# Nanobody mutations at a helical surface of a MarR-type protein

The nanobody covered a largely helical surface of an HTH marR-type domain-containing protein from Methanobacteriaceae, where methionines lay among polar and charged side chains. Every structure and binding effect described here was predicted by computation, and none was measured.

Target sequence: MPFEDIPTAPFISIIYREHAKYINENVKQEELSFGLHPLLIIIYRNDGISQEQLAEALHLNESTITRNLKKLEDKGLIEKIKDKRKKIIKVTPKGGNIAQKVMNYDAMWDEKIKENLTDEEYDNFLKILRKISEDLI

Starting nanobody (VHH) sequence: QVQLVESGGGLVQPGGRLRLSCAASGFTFRDYGMQWYRQSPGTERELVAAIYPKNGSIDYGDSVKGRFTISRDNAKTTVYLEMNSLKPEDTATYYCSAFDGNRLYWGRGTQVTVSS

Modelled complex:
């Protein structure tokens, strides 16, 4: 069927939106738009990461990373610090608090997803997700 | 292996107080986030309080702010929950949890019942 939607796309969209809703409802004081969570968490886990390293880790072009870093900086969640020849990126105390809350609720989301799956179903789901994601990047 | 053992639960009247303790072992305690969650039958687990390792920040669920206090003693590898001004809606099983940045580890829980 040349004009049919990919069968997976609607389900991926539902899961994405429901996860984002779950995080927003539980982090509450969040001023972080969708899509900025991974950026903040990578910075938190990799203190002093460069913009180039961050673009590579997230498989995003540098102009997208620049815009998103600006949003995080404007919200007071990160700062750029000059370290000799390059700028490094550090999370602020406010950003670290939000990152830790999101990471906690990501773990609770996984507990929720597992509730209605066997261990084998969940393991296969994760394996397939990783394989597809790796092929797309 | 991570072990978390809660104690201090029980039956208390409305307006009363309790202190929960969670003895932890099997990991480098100061490196883990420590939390209290609670669950009533037919509901999802909800965060009551969290104390994070890096900056020591503390977070409370909205329904317990001002009434409950989380603390940790790194020397005793123990996390505490001081519960004041208890209400019937605080009745639940309370779970100690440890977070390594990726997954949550759980204690068996201790029952708190607030009833006249």
């Amino acid at each position: 069927m040349p004009f049919e939607d990919i069968p997976t796309a609607p389900f991926i969209s539902i899961i994405y939106r429901e996860h984002a809703k779950y995080i927003n409802e539980n982090v509450k004081q969040e001023e972080l738009s969708f899509g900025l969570h991974p950026l903040l968490i990578i910075i938190y886990r990799n203190d002093g990461i460069s913009q180039e390293q961050l673009a590579e880790a997230l498989h995003l072009n540098e102009s997208t990373i620049t815009r998103n870093l600006k949003k995080l900086e404007d919200k007071g969640l990160i700062e750029k610090i000059k370290d000799k020849r390059k700028k490094i990126i550090k999370v602020t105390p406010k950003g670290g608090n939000i990152a830790q809350k999101v990471m906690n609720y990501d773990a609770m989301w996984d507990e929720k997803i597992k509730e209605n799956l066997t261990d084998e179903e969940y393991d296969n789901f994760l394996k397939i997700l990783r394989k597809i994601s790796e092929d797309l990047i | 292996q991570v072990q978390l053992v809660e104690s201090g639960g029980g039956l208390v009247q409305p307006g009363g107080r309790l202190r929960l303790s969670c003895a932890a072992s099997g990991f480098t305690f100061r490196d883990y986030g420590m939390q209290w969650y609670r669950q009533s039958p037919g509901t999802e687990r909800e965060l009551v309080a969290a104390i994070y390792p890096k900056n020591g920040s503390i977070d409370y669920g909205d329904s317990v702010k001002g009434r409950f206090t989380i603390s940790r003693d790194n020397a005793k590898t123990t996390v505490y929950l001081e519960m004041n001004s208890l209400k019937p809606e605080d009745t639940a099983t309370y779970y100690c949890s440890a977070f390594d940045g990726n997954r949550l580890y759980w204690g068996r829980g201790t029952q708190v019942t607030v009833s006249s």

Residues were numbered sequentially along each chain, without an antibody numbering scheme. In the starting design, CDR2 met target Y44, N97, Q100, K101 and N104, while CDR3 reached target R45 and covered M103, N104, A107 and M108. The framework also contributed, with binder Y37 and W106 resting against target M108. Each variant was made from the current lead, initially the starting design.

## The CDR3 edge and CDR1

N102D was predicted to be harmless but brought no advantage over the starting design, and it was not kept. In CDR3, binder N102 had formed a hydrogen bond to target R45, which aspartate turned into a salt bridge. The attraction between the charges may have been offset by the cost of drawing them away from water.

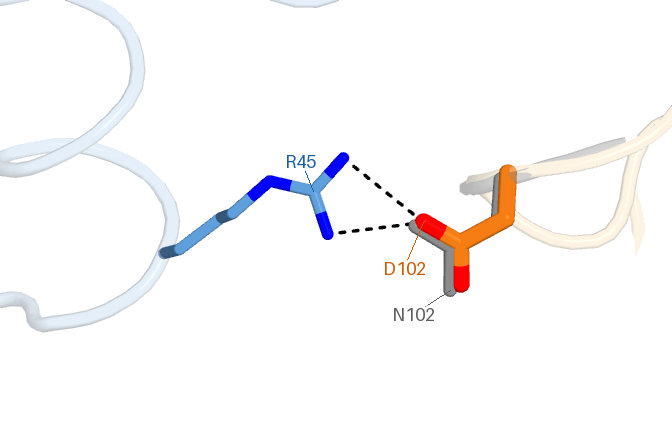
N102D is shown beside target R45, with the old side chain in gray, the new one in orange and the target in blue. The close-ups each come from a single predicted structure, whose polar contacts are dashed; the discussion ignores those that don't recur across predictions.

Q35L, in CDR1, underperformed the starting design in silico and was discarded. Glutamine and leucine both only grazed target N104, so the contacts did not explain the difference. A hydrophobic side chain may simply have been a poorer neighbor for the target's amide.

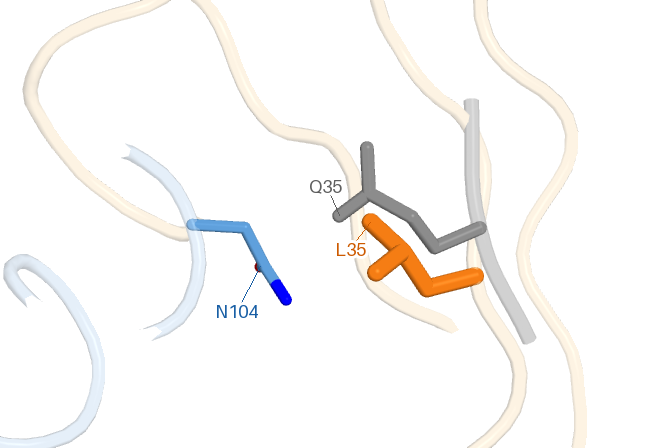
Binder mutation Q35L is shown with target N104.

## The CDR2 and CDR3 turns

The N55Y variant outperformed the starting design in silico and became the current lead. In CDR2, the asparagine had made only glancing contact with target N97 and Q100, whereas tyrosine lay against target P93 and G96. A proline ring and the exposed backbone of a glycine plausibly offered a good seat for a flat aromatic group. Nearby, binder K54 gained a backbone hydrogen bond to target Q100, and binder S57 settled against target N97.

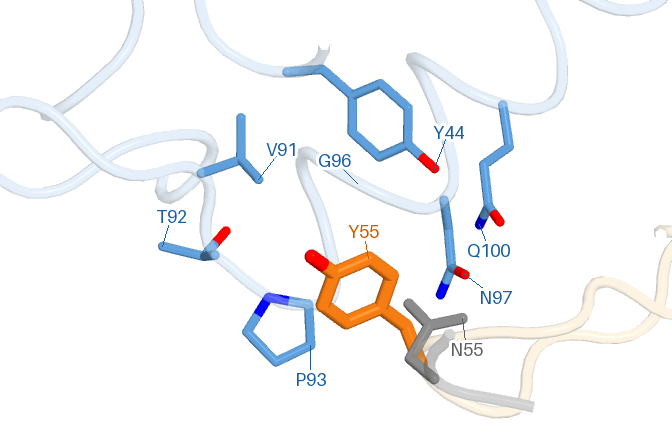
N55Y is shown among target Y44, V91, T92, P93, G96, N97 and Q100.

G101V, in CDR3, was inferior to the current lead by the score and was dropped. The glycine backbone had hydrogen-bonded to target R45, but valine merely brushed R45 and M103. Binder Y52 also replaced Y37 as a hydrogen-bond partner of target N104, and binder Y55 gained contact with target N97. Branched valine may have disfavored the backbone shape needed to reach the arginine.

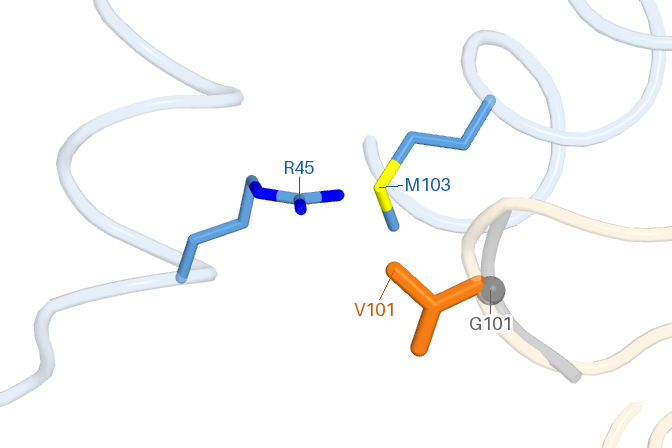
G101V is shown with target R45 and M103.

S57G, in CDR2, was predicted to be helpful and joined N55Y in the current lead. Serine had both touched and hydrogen-bonded to target N97, while glycine bonded to it through the backbone. Binder Q35 gained packing against target N104, as did binder P53 against target Q100. Although the backbone bond from binder K54 to target Q100 disappeared, removing the side chain may have let the loop sit more comfortably.

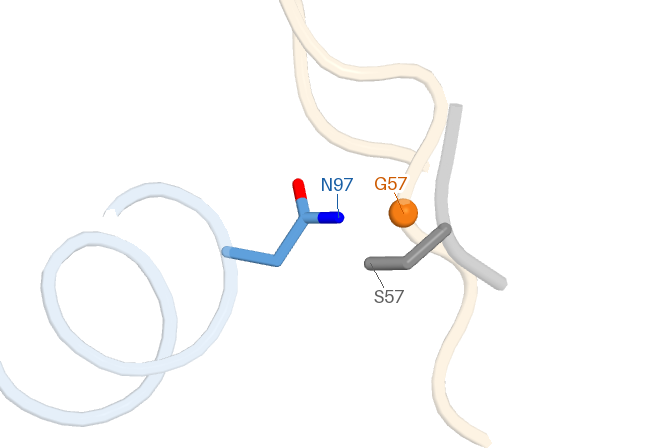
S57G is shown beside target N97.

## The central helical face

Y52T underperformed the current lead by a wide margin in silico and was rejected. This CDR2 tyrosine had rested across target Q100 and K101. Threonine contacted target N97 and Q100 and hydrogen-bonded to N97, but it left K101, and binder Q35 lost its packing with target N104. The new bond apparently could not replace a broad ring lying over two long side chains.

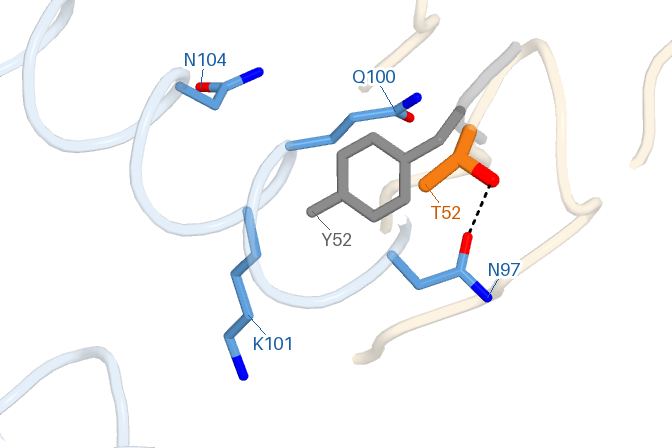
Y52T is shown with target N97, Q100, K101 and N104.

In CDR3, F99I was predicted to be harmful, so phenylalanine stayed. Its ring had spanned target M103, N104 and A107, of which isoleucine retained only N104. Binder Y52 gained contact with target N97, while binder Q35 lost its packing with target N104. Because both side chains were hydrophobic, the result pointed to a need for reach and shape.

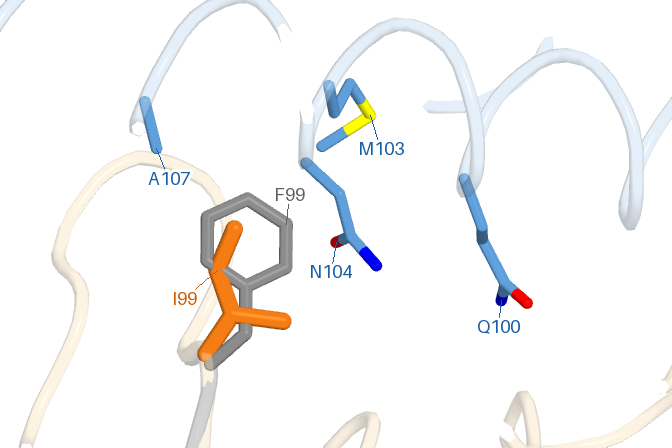
F99I is shown against target Q100, M103, N104 and A107.

By the score, the binder's L104Y variant was inferior to the current lead, and it was set aside. Tyrosine preserved the CDR3 leucine's contacts with target A107 and M108 and added hydrogen bonding to target N104, including its backbone. Binder D62 gained a salt bridge to target K28, while binder Q35 no longer packed against target N104. The added contacts did not account for the decline, though fitting a larger, more polar group here may have carried a cost.

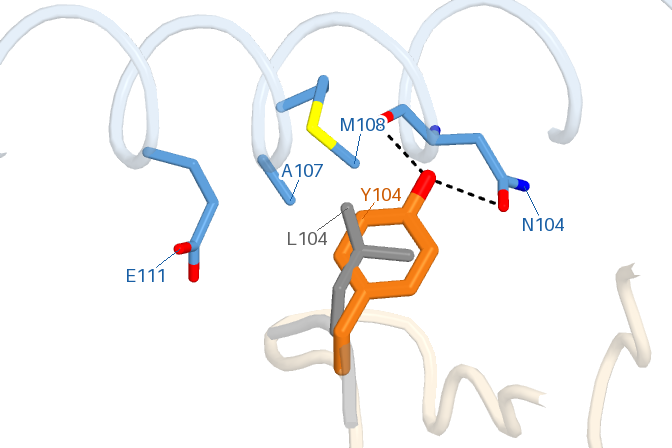
Binder mutation L104Y is shown with target N104, A107, M108 and E111.

Y52D was predicted to be strongly harmful and was not carried forward. Aspartate kept the tyrosine's contact with target Q100 but lost K101, forming no salt bridge despite their opposite charges. Binder Q35 and P53 lost their packing, while binder L47 and Y55 gained contacts with target Y105 and Y44, respectively. Together with Y52T, this suggested that short polar side chains were poor substitutes for the ring.

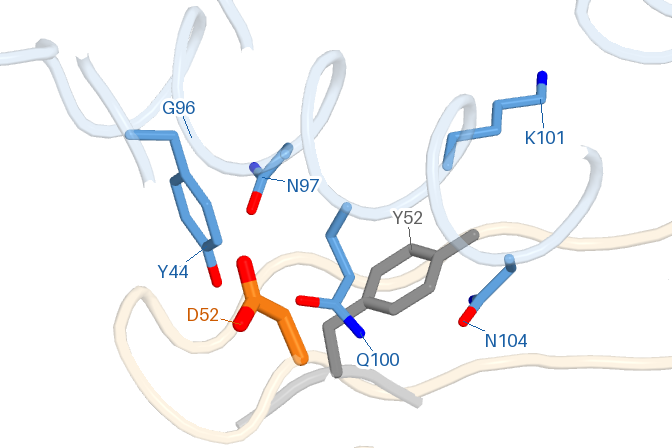
Y52D is shown among target Y44, G96, N97, Q100, K101 and N104.

## The polar rim

N102Y, in CDR3, performed about as well as the current lead in silico and did not replace it. Like asparagine, tyrosine hydrogen-bonded to target R45, and it also lay against that residue. Binder Y55 gained contact with target Y44, and binder D62 paired with target K28. Asparagine, aspartate and tyrosine each offered the arginine a polar partner, perhaps explaining why neither mutation mattered much.

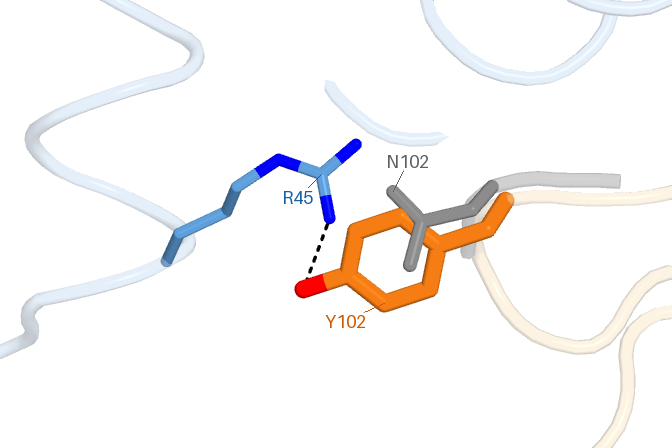
N102Y is shown beside target R45.

G56D, in CDR2, was neither superior nor inferior by the score, leaving the current lead unchanged. Both residues only skimmed target N97. Binder K54 gained packing with target Y44 and a backbone hydrogen bond to Q100, and binder Y55 reached target V91, while binder P53 lost contact with target Q100. The position probably tolerated aspartate because it engaged the target so little.

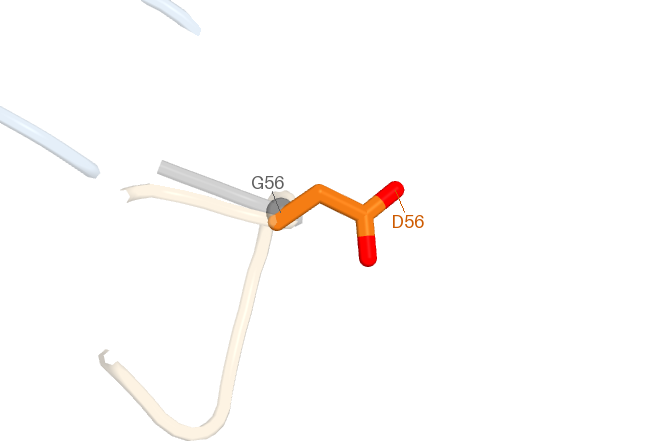
G56D is shown with no target residue close enough to be drawn.

At the neighboring position, G57H underperformed the current lead in silico and was discarded. Histidine leaned against target N97 but gave up glycine's backbone hydrogen bond to it. The packing by binder Q35 and P53 that had arrived with S57G also vanished. Since glycine fared better than both serine and histidine, the loop seemed to benefit from its small size or backbone freedom.

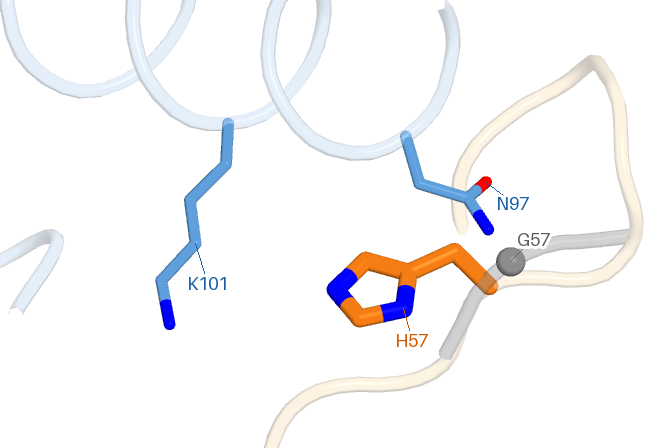
G57H is shown with target N97 and K101.

## The CDR2 aromatic side chains

Y55N, which restored the starting residue while retaining binder G57, was far inferior to the current lead by the score and was rejected. Tyrosine's packing against target P93 and G96 disappeared, and asparagine found no lasting partner. Binder Q35 and P53 also lost their packing, and binder G57 lost its backbone bond to target N97. The ring may therefore have helped position the surrounding loop.

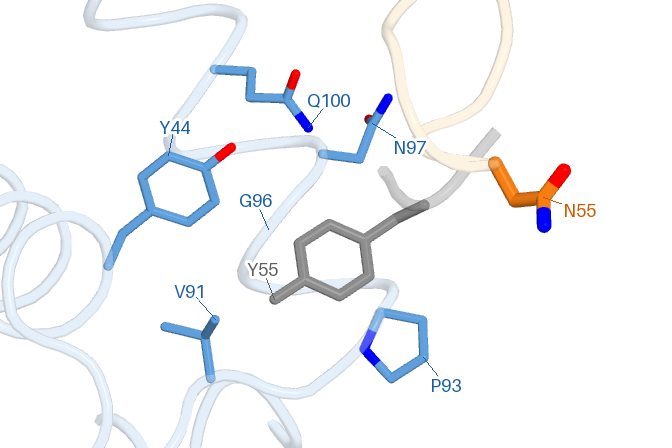
Y55N is shown among target Y44, V91, P93, G96, N97 and Q100.

Y55A was predicted to be very harmful, and tyrosine was retained. Alanine left target P93 and G96 and made no consistent contact of its own. Binder Q35 lost its packing, and new contacts from binder L47 to target Y105 and binder D62 to target K28 did not compensate. With both a polar and a nonpolar small residue faring badly, the missing ring was the likeliest shared cause.

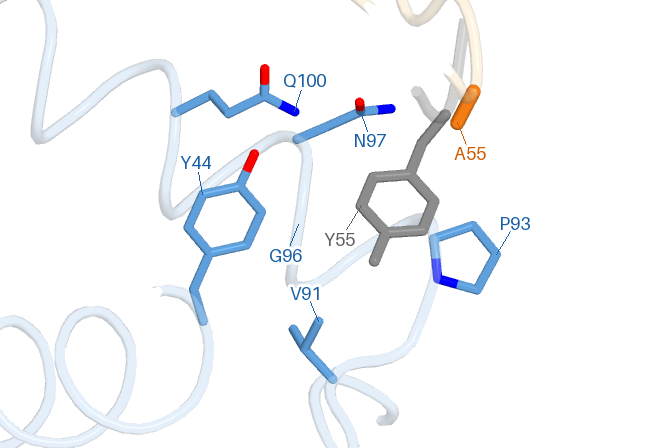
Y55A is shown with target Y44, V91, P93, G96, N97 and Q100.

Y52F was predicted to be harmless, roughly matching the current lead without displacing it. Phenylalanine covered target Q100 and K101 as tyrosine had. Binder K54 gained contact with target Y44 and a backbone hydrogen bond to Q100, while binder P53 lost its packing. Set against the threonine and aspartate variants, this suggested that the ring mattered and its hydroxyl was dispensable.

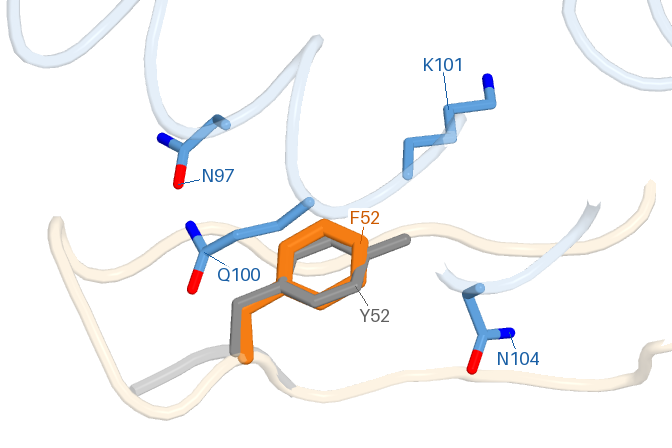
Y52F is shown with target N97, Q100, K101 and N104.

## The whole interface

The best design overall carried N55Y/S57G. It far outperformed the starting design in silico, and its interface was predicted with confidence.

Final nanobody sequence: QVQLVESGGGLVQPGGRLRLSCAASGFTFRDYGMQWYRQSPGTERELVAAIYPKYGGIDYGDSVKGRFTISRDNAKTTVYLEMNSLKPEDTATYYCSAFDGNRLYWGRGTQVTVSS

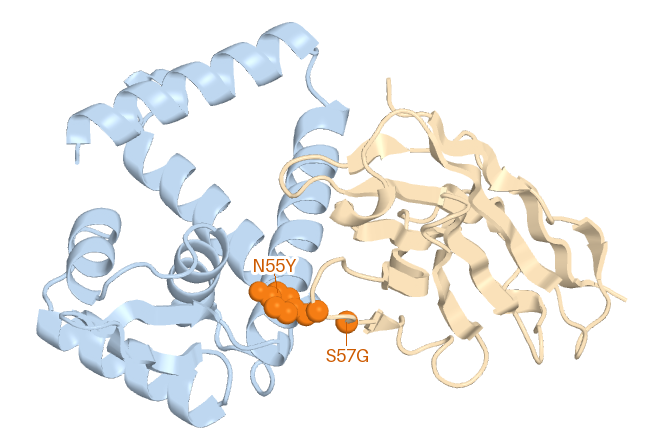
The final complex is shown with the target in pale blue, the binder in pale orange and the side chains that differ from the start as orange spheres.

The predictions favored aromatic rings at three binder positions: tyrosine at 55 against target P93 and G96, tyrosine or phenylalanine at 52 across target Q100 and K101, and phenylalanine at 99 over target M103, N104 and A107. They also favored glycine at binder positions 57 and 101, where the backbone hydrogen-bonded to target N97 and R45, respectively. Leucine was preferred to tyrosine at binder 104, and glutamine to leucine at binder 35.

Binder Y37 and W106 against target M108, binder D59 against target K101, and a salt bridge from binder E44 to target K112 supported the modelled interface but were never varied. Binder positions 56 and 102 accepted the mutations tried without predicted benefit. The predictions argued most strongly against small side chains at binder 52 and 55, and also against shortening binder F99 or adding bulk at binder 57 and 101.